A lysine on one of the target's beta strands sits in the middle of this site, offering both a positive charge and a long hydrocarbon stem. The target is the catalytic domain of a resolvase/invertase-type recombinase from Eubacteriales, and the binder is a nanobody.

Target sequence: MVVSGRINRVGFYARMNYTRRNYSQYLPIAEELLNKRFGEKNWDMKVFYEIASGVNPGREQFIRLKAEIESGKIDTVATIKATTIARDWQQFVGFMELCEKHSVPVICVDDSEDAQGQYDVIRQFRQEYFGEGGRA

Starting nanobody: QVQLVESGGGLVQSGDSLRLSCTASGRDIVDLIMGWYRQAPGKRRELVADIRPSGRANYADSVKGRFTISRDNTKDTVYLQMNSLKPEDTAVYYCNARDGFDDEGYWGKGTQVTVSS

Structure prediction before any mutation:
């Protein structure tokens, strides 16, 4: 028994540019990863799905996810890949900074472009060119 | 703003089958946990089955092997196939839609299922 009564609250964010519903194929994969990471009965998942452009800052479910992170309702973010979060550099960095501030790890189902790894590279680059605490 | 409408309830005999339907309006169900609960007279409302956006289903022990939950996201409808009905299955059956975590979500008005011996 790792933790009695405590459940990791996972926000799964999925975004598609079109009405095709391919994101559902990732949900069983995400569930398996969460089972391995937290244990089968130690997490629950809320899905934030939308059809929107990755450069649109007004994405309804993206805004909702950020608000729930800010209010402490999300312990972990899961998503498909880094570009699912945003195809806009400032939006991506802003999201990863929000997650970091709240100690919310971000995991990707498709590990071809790891969001945390990309964020770490961005932070190091900003420090090298713009000084400590670099901001975009 | 989600409305849930159940249908398919009725009076049947022990051993019969029934299929309940629940259709959502105001929002699609693609990212919602959909579920069926029941409340017998004098008892608390209890989970019968739920189904995750992934398609993963969970059942109360008392209905495993007899009931099957399924969803059709294109019709915003969730179904409960109830086979081998017993008098103990008599209850008002409620449809539920929720986001997850401790969210109570939205409830339908319920449909009566009565199983006579």
């Amino acid at each position: 028994m790792v933790v009695s009564g405590r459940i990791n609250r996972v926000g799964f964010y999925a975004r598609m540019n079109y009405t095709r519903r391919n994101y559902s194929q990732y949900l069983p994969i995400a569930e398996e990863l969460l089972n391995k990471r937290f244990g089968e009965k130690n997490w629950d998942m809320k899905v934030f799905y939308e059809i929107a452009s990755g450069v649109n800052p007004g994405r309804e479910q993206f805004i909702r996810l950020k608000a729930e992170i800010e209010s402490g309702k999300i312990d972990t973010v899961a998503t498909i890949k880094a570009t699912t979060i945003a195809r806009d550099w400032q939006q991506f960095v802003g999201f990863m900074e929000l997650c970091e501030k709240h100690s919310v790890p971000v995991i990707c189902v498709d590990d071809s472009e790891d969001a945390q790894g990309q964020y770490d590279v961005i932070r190091q680059f900003r420090q090298e060119y713009f000084g400590e605490g670099g901001r975009a | 703003q989600v409305q849930l409408v159940e249908s398919g309830g009725g009076l049947v005999q022990s051993g019969d089958s029934l299929r309940l339907s629940c259709t959502a309006s105001g929002r699609d169900i693609v990212d919602l946990i959909m579920g069926w609960y029941r409340q017998a007279p004098g008892k608390r409302r209890e989970l019968v089955a739920d189904i995750r956006p992934s398609g993963r289903a969970n059942y109360a022990d008392s209905v495993k092997g007899r009931f099957t939950i399924s969803r059709d996201n294109t019709k915003d409808t969730v179904y409960l196939q109830m086979n081998s009905l017993k008098p103990e299955d008599t209850a008002v059956y409620y449809c539920n839609a929720r986001d997850g975590f401790d969210d109570e979500g939205y409830w339908g008005k319920g449909t009566q299922v009565t199983v006579s011996s």

Numbering runs sequentially along each chain, rather than by an antibody scheme. That lysine is the target's Lys46, flanked by Asp44, Met45 and Val47, with nearby helices supplying Tyr23, Leu27, Glu31 and Arg64. Every structure and outcome here is computed, and no affinity has been measured. Each step mutates the parent sequence, meaning the best nanobody so far.

## Step 1: position 52

The mutation is arginine 52 to lysine, in CDR2, where the arginine forms a salt bridge with the target's Asp44. Predicted binding is greatly reduced, and the model cannot place the nanobody with confidence. Lysine keeps the charge, so arginine's reach and forked, hydrogen-bonding tip probably matter too. The parent sequence stays.

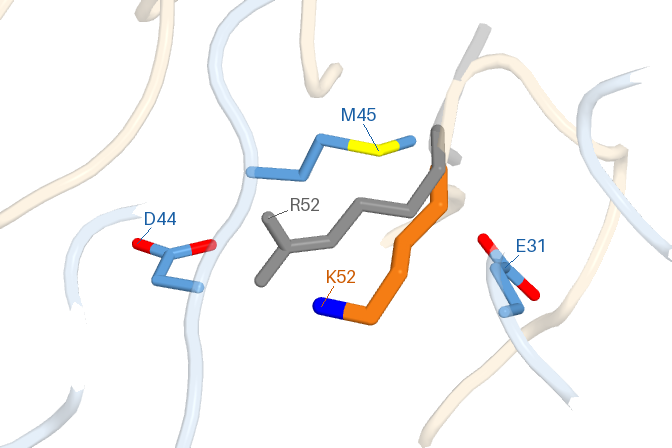
Arginine 52 to lysine, with the old side chain gray, the new one orange, and the target's Glu31, Asp44 and Met45 blue. These views use one predicted model apiece and draw its polar contacts as dashes; a bond that most other predictions lack is treated as absent in the text.

## Step 2: positions 98 and 101

CDR3 takes two mutations, arginine 98 to serine and phenylalanine 101 to isoleucine. Arg98 only grazes the target's Asp44, while Phe101 lies against its Arg9, Val10, Asp44, Met45, Lys46 and Ile74. The pair comes out far behind in the prediction and is dropped. No reliable pose emerges, and this step alone cannot separate the two effects.

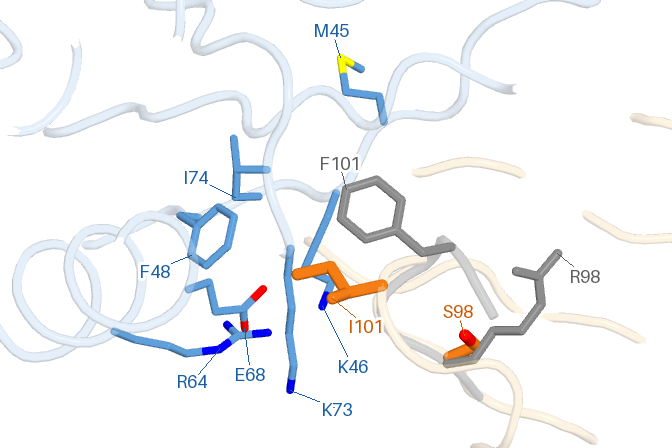
Both mutations, at 98 and 101, overlaid on the parent pose near the target's Lys46, Arg64 and Ile74.

## Step 3: position 101

Phenylalanine 101 to isoleucine is now made alone, replacing the ring that rests between the target's Val10, Lys46 and Ile74. Computed binding goes down sharply, again without a dependable pose, so this mutation is sufficient for a loss like the previous one. A short, branched side chain presumably cannot cover the same surface, hydrophobic though it is.

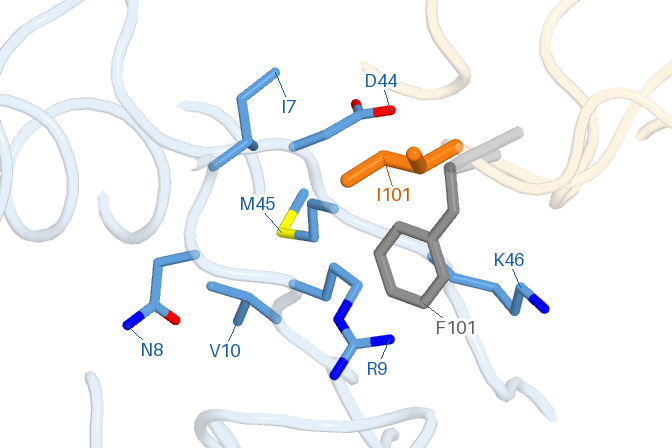
Phenylalanine 101 to isoleucine, overlaid on the parent pose beside the target's Arg9, Val10 and Lys46.

## Step 4: position 101

Phenylalanine 101 to proline exchanges the same aromatic contact for a small ring tied to the backbone. Predicted affinity is much lower, and Phe101 stays. The docking becomes uncertain; proline probably leaves the patch uncovered and may also distort CDR3.

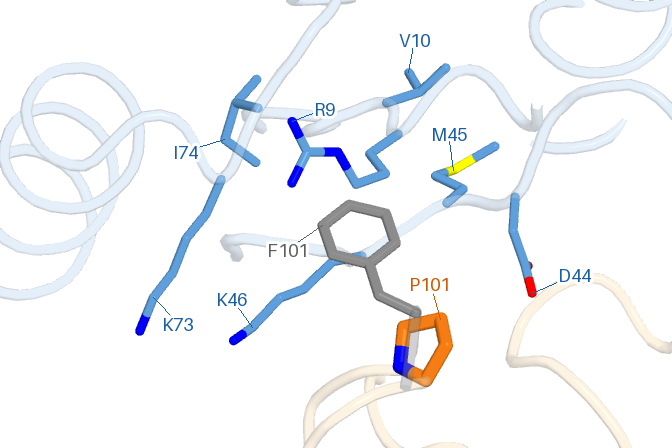
Phenylalanine 101 to proline, with the target's Val10, Lys46 and Ile74.

## Step 5: positions 52 and 98

Arginine 52 to leucine comes with arginine 98 to tyrosine. The first arginine pairs with the target's Asp44, and the second just brushes it. This variant falls far behind in the prediction, lacks a credible pose and is discarded. Losing the salt bridge is a plausible cause, though Tyr98 may contribute.

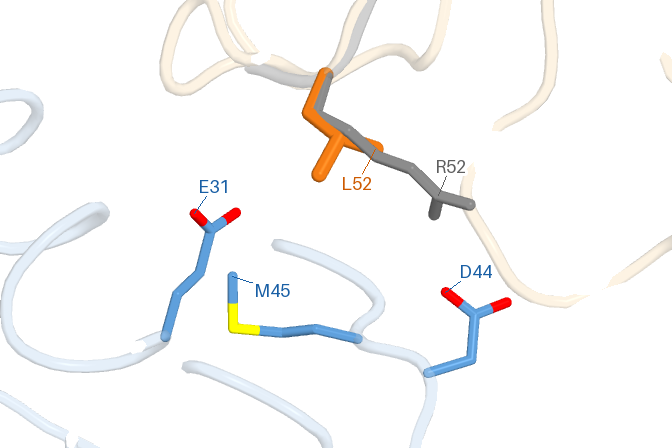
Arginine 52 to leucine, overlaid on the parent pose near the target's Glu31, Asp44 and Met45.

## Step 6: positions 52 and 100

Here arginine 52 to tyrosine changes Asp44's salt-bridge partner, and glycine 100 to lysine changes a CDR3 residue in faint contact with the target's Asp44 and Lys46. Computed binding drops steeply, and neither is kept. With no trustworthy pose, the lost charge pair and crowding at position 100 both remain possible explanations.

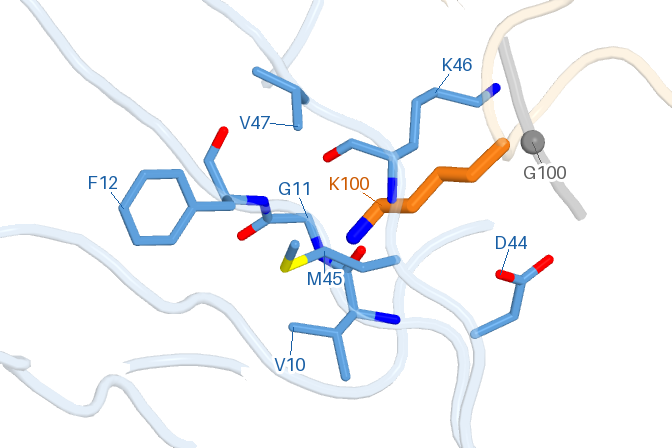
Glycine 100 to lysine, overlaid on the parent pose by the target's Asp44, Lys46 and Val47.

## Step 7: position 101

Phenylalanine 101 to lysine puts a flexible, charged chain where the ring meets the target's Val10 and Ile74. Predicted binding is essentially unchanged, and the parent sequence stands. The nanobody, however, docks differently: Lys101 makes a backbone hydrogen bond with the target's Arg6 and sits near the like charge of Arg9. The tie therefore seems to reflect another binding mode, and does not show that lysine suits the original patch.

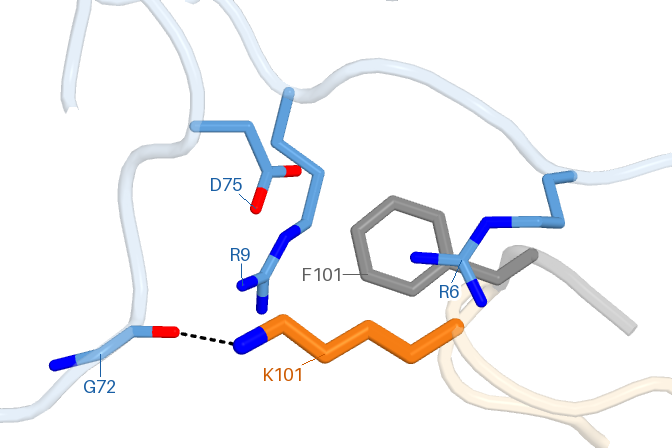
Phenylalanine 101 to lysine, with the old binder overlaid on the new pose near the target's Arg6 and Arg9.

## Step 8: positions 54 and 101

Serine 54 to alanine accompanies phenylalanine 101 to arginine. Ser54, in CDR2, touches the target's Leu27 and Pro28 and hydrogen-bonds to its Glu31, while Phe101 covers the patch around Val10. Predicted affinity is far lower, so both are set aside. No convincing pose remains, and the loss of either the hydroxyl or the ring could be responsible.

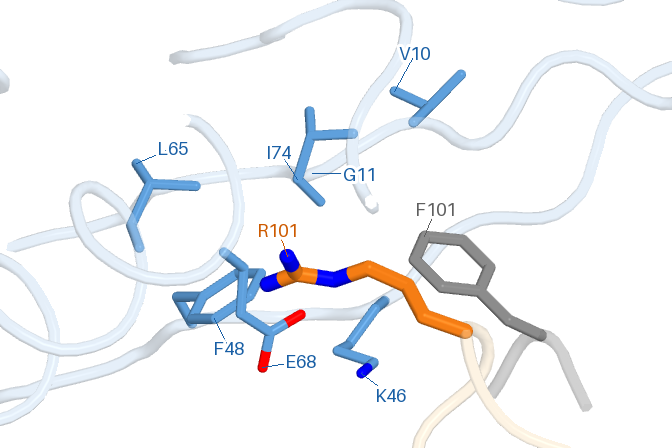
Phenylalanine 101 to arginine, overlaid on the parent pose among the target's Val10, Lys46 and Ile74.

## Step 9: position 101

Phenylalanine 101 to aspartate introduces an acid where the ring contacts the target's Arg9, Asp44 and Lys46. It comes out well behind in the prediction, with no settled pose, and is not kept. Despite the basic neighbors, this spot appears to reward broad packing, which a small carboxylate cannot supply.

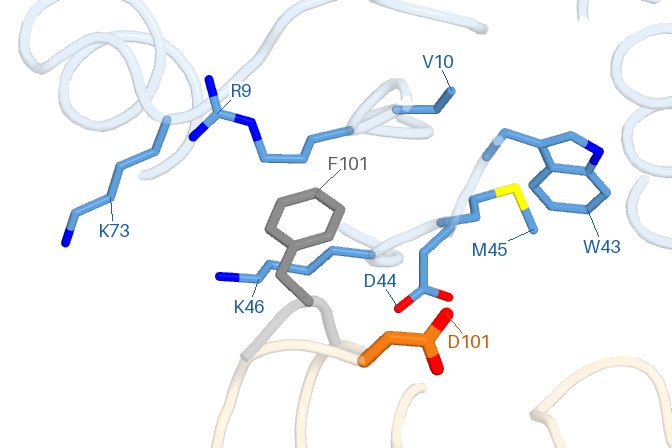
Phenylalanine 101 to aspartate, overlaid on the parent pose with the target's Arg9, Asp44 and Lys46.

## Step 10: position 54

Serine 54 to tryptophan replaces the small residue that rests on the target's Leu27 and Pro28 and bonds to its Glu31. Computed binding goes down heavily, and the serine stays. The model finds no firm placement, probably because the indole crowds the helix and the hydroxyl's hydrogen bond is gone.

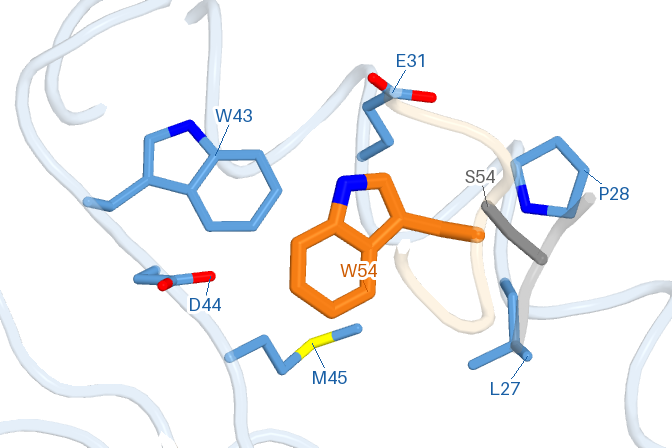
Serine 54 to tryptophan, beside the target's Leu27, Pro28 and Glu31.

## Step 11: positions 28 and 101

Aspartate 28 to serine, in CDR1, is paired with phenylalanine 101 to tryptophan. Asp28 has no lasting contact with the target, whereas Phe101 spans the patch from Arg9 to Ile74. Predicted binding is improved, and this becomes the parent sequence.

Ser28 likewise makes no steady contact, and Trp101 touches the same residues as the phenylalanine. Elsewhere, the nanobody's Arg56 now leans on the target's Glu31, and its Asp102 forms a salt bridge with Lys46. The larger ring plausibly fills the patch better, but neither mutation is tested alone.

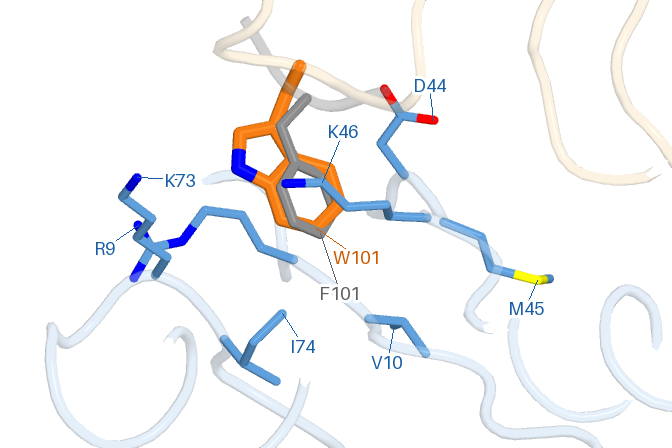
Phenylalanine 101 to tryptophan, against the target's Arg9, Val10, Lys46 and Ile74.

## Step 12: position 102

Aspartate 102 to serine alters the CDR3 residue that is salt-bridged to the target's Lys46. Predicted affinity is much lower, so Asp102 is retained. Ser102 holds no steady contact, the pose shifts, and the nanobody's Arg56 leaves the target's Glu31. The charge pair likely helps position the whole binder.

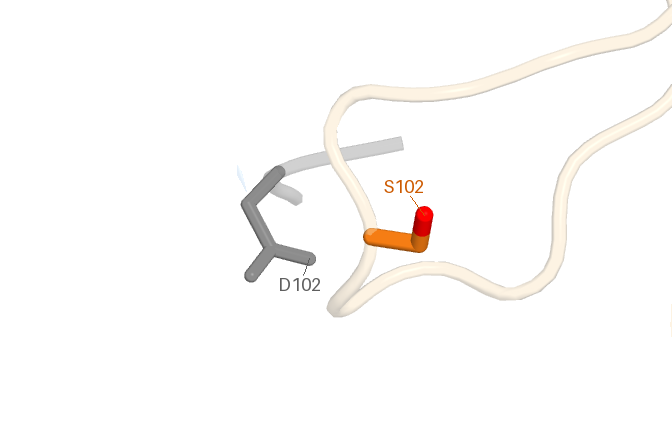
Aspartate 102 to serine, with the old binder overlaid on the new pose and no target residue near enough to draw.

## Step 13: positions 52 and 100

Arginine 52 to tyrosine returns, this time with glycine 100 to threonine. Arg52 pairs with the target's Asp44, and Gly100 lightly touches its Lys46. The variant lands far behind in the prediction and is dropped. Its pose is unresolved, as with every replacement of Arg52, although the threonine could also be at fault.

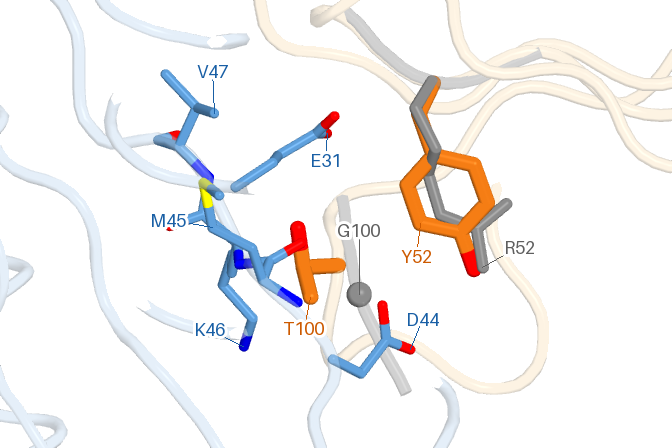
The mutations at 52 and 100, overlaid on the parent pose near the target's Asp44 and Lys46.

## Step 14: positions 100 and 101

Glycine 100 to glutamate is combined with tryptophan 101 to phenylalanine. The glycine skims the target's Lys46, and the indole covers the adjoining patch. Predicted binding is severely reduced, no secure pose is found, and the parent sequence stays. Because phenylalanine supported an interface in the starting design, suspicion falls mainly on the glutamate, though it is not isolated.

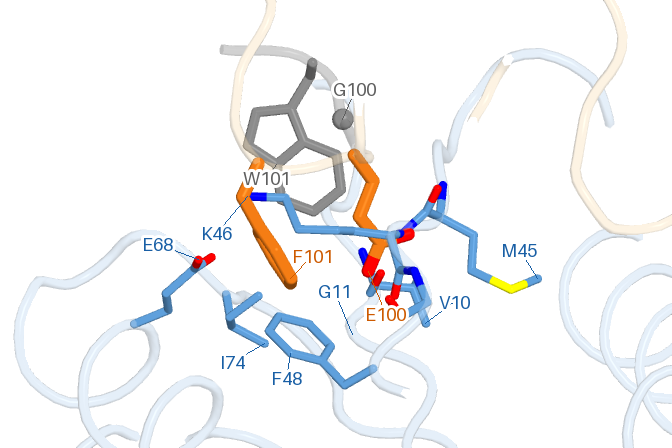
The mutations at 100 and 101, overlaid on the parent pose with the target's Val10, Lys46 and Ile74.

## Step 15: position 99

Aspartate 99 to asparagine neutralizes a CDR3 residue that lies against the target's Lys46 and forms a salt bridge with Arg64. Computed binding goes up, and the mutation is carried forward. Asn99 still touches Lys46, now hydrogen-bonds to Arg64, and adds a hydrogen bond to the backbone of the target's Val47. An amide can donate as well as accept, which may more than repay the lost charge.

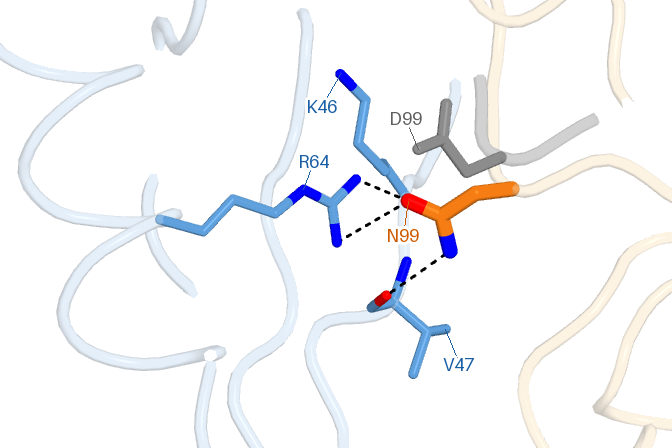
Aspartate 99 to asparagine, with the target's Lys46, Val47 and Arg64.

## Step 16: position 31

The mutation is aspartate 31 to threonine, in CDR1, where the aspartate rests on the target's Val47 and Tyr49. Predicted affinity stays about level, and the parent sequence is kept. Thr31 extends its contact to the target's Tyr23, but the nanobody's Asn99 loses its bond to the Val47 backbone. The two effects may cancel.

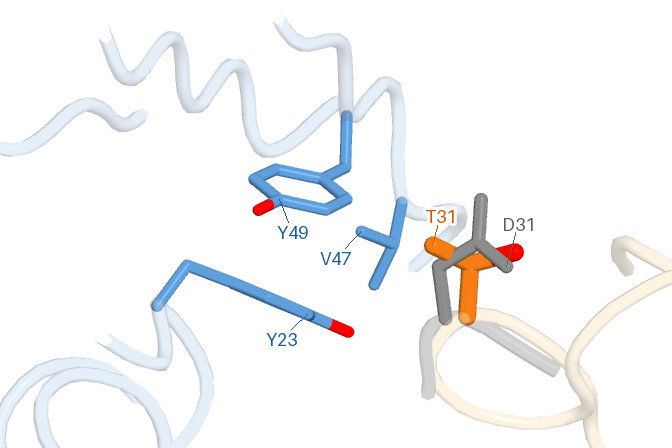
Aspartate 31 to threonine, among the target's Tyr23, Val47 and Tyr49.

## Step 17: position 100

Glycine 100 to arginine is made alone, at the residue that only grazes the target's Lys46. Computed binding falls a long way, leaving no reliable pose, and the glycine stays. Since variants with basic, acidic and neutral replacements all fare badly, the loop probably needs glycine's small size or backbone freedom.

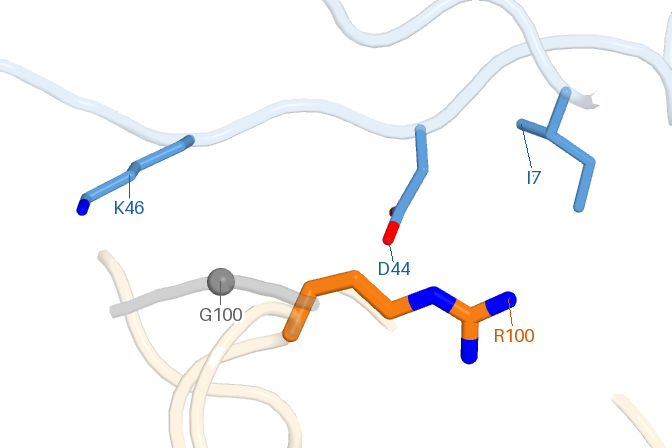
Glycine 100 to arginine, near the target's Ile7, Asp44 and Lys46.

## Step 18: positions 31 and 99

Aspartate 31 to threonine is now joined by asparagine 99 to glutamate. Asp31 touches the target's Val47 and Tyr49, while Asn99 contacts its Lys46 and hydrogen-bonds to Arg64 and the Val47 backbone. The pair comes out ahead in the prediction and is adopted.

Thr31 again adds Tyr23, though the nanobody's Val30 loses contact with Tyr49. Glu99 stays against Lys46, gives up the backbone bond and restores the salt bridge to Arg64. Threonine alone made little difference, so the glutamate appears to supply the gain, at least alongside Thr31. Its extra length may reach Arg64 more comfortably than aspartate does.

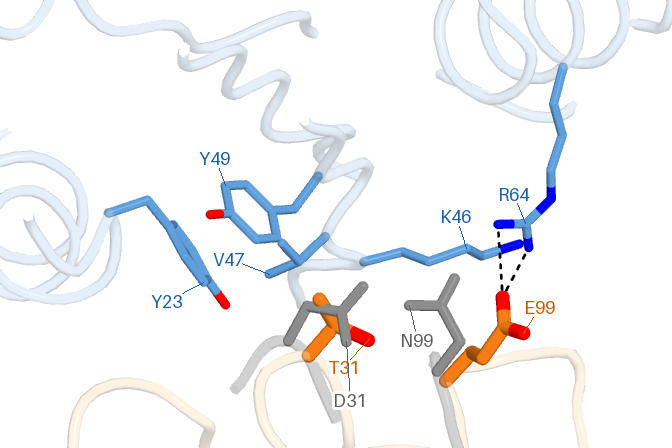
Aspartate 31 to threonine and asparagine 99 to glutamate, with the target's Tyr23, Lys46, Val47, Tyr49 and Arg64.

## The resulting design

The best design is that of step 18, which differs from the start by Ser28, Thr31, Glu99 and Trp101. Its predicted binding is greatly improved over the starting nanobody's, and its interface is modelled with confidence.

Final nanobody: QVQLVESGGGLVQSGDSLRLSCTASGRSIVTLIMGWYRQAPGKRRELVADIRPSGRANYADSVKGRFTISRDNTKDTVYLQMNSLKPEDTAVYYCNAREGWDDEGYWGKGTQVTVSS

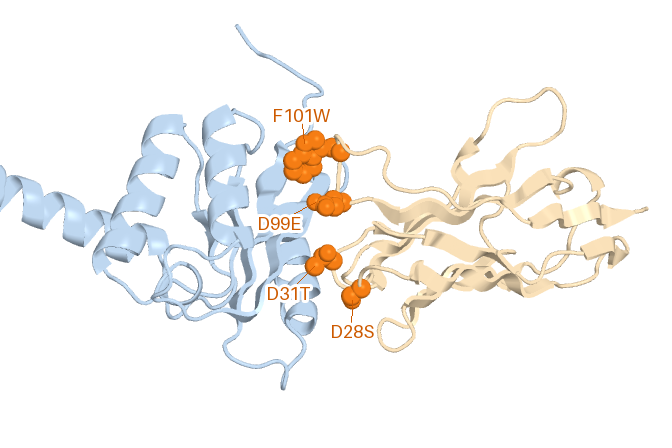
The final complex, with the target pale blue, the nanobody pale orange, and the side chains changed from the start as orange spheres.

## What this target wants

The predictions favor a large aromatic at binder position 101, tryptophan in the best design, spread over the target's Val10, Lys46, Ile74 and their neighbors. Around it they favor matched charges: the binder's Arg52 with the target's Asp44, Asp102 with Lys46, and Glu99 with Arg64. Asparagine at 99 also outranks the original aspartate, so geometry seems to count there as well as charge.

At the edges, the binder's Ser54 and Arg56 engage the target's Glu31 through a hydrogen bond and a salt bridge. Its Val30 and Thr31 meet the target's Tyr23, with Thr31 also covering Val47 and Tyr49, although aspartate at 31 does about as well in the direct comparison.

The predictions argue against small or nonaromatic residues at 101, where lysine breaks even only in a different pose. They also disfavor bulk at 54, losing the acid at 102, replacing Arg52 even with lysine, and adding a side chain at Gly100, however slight its contact looks.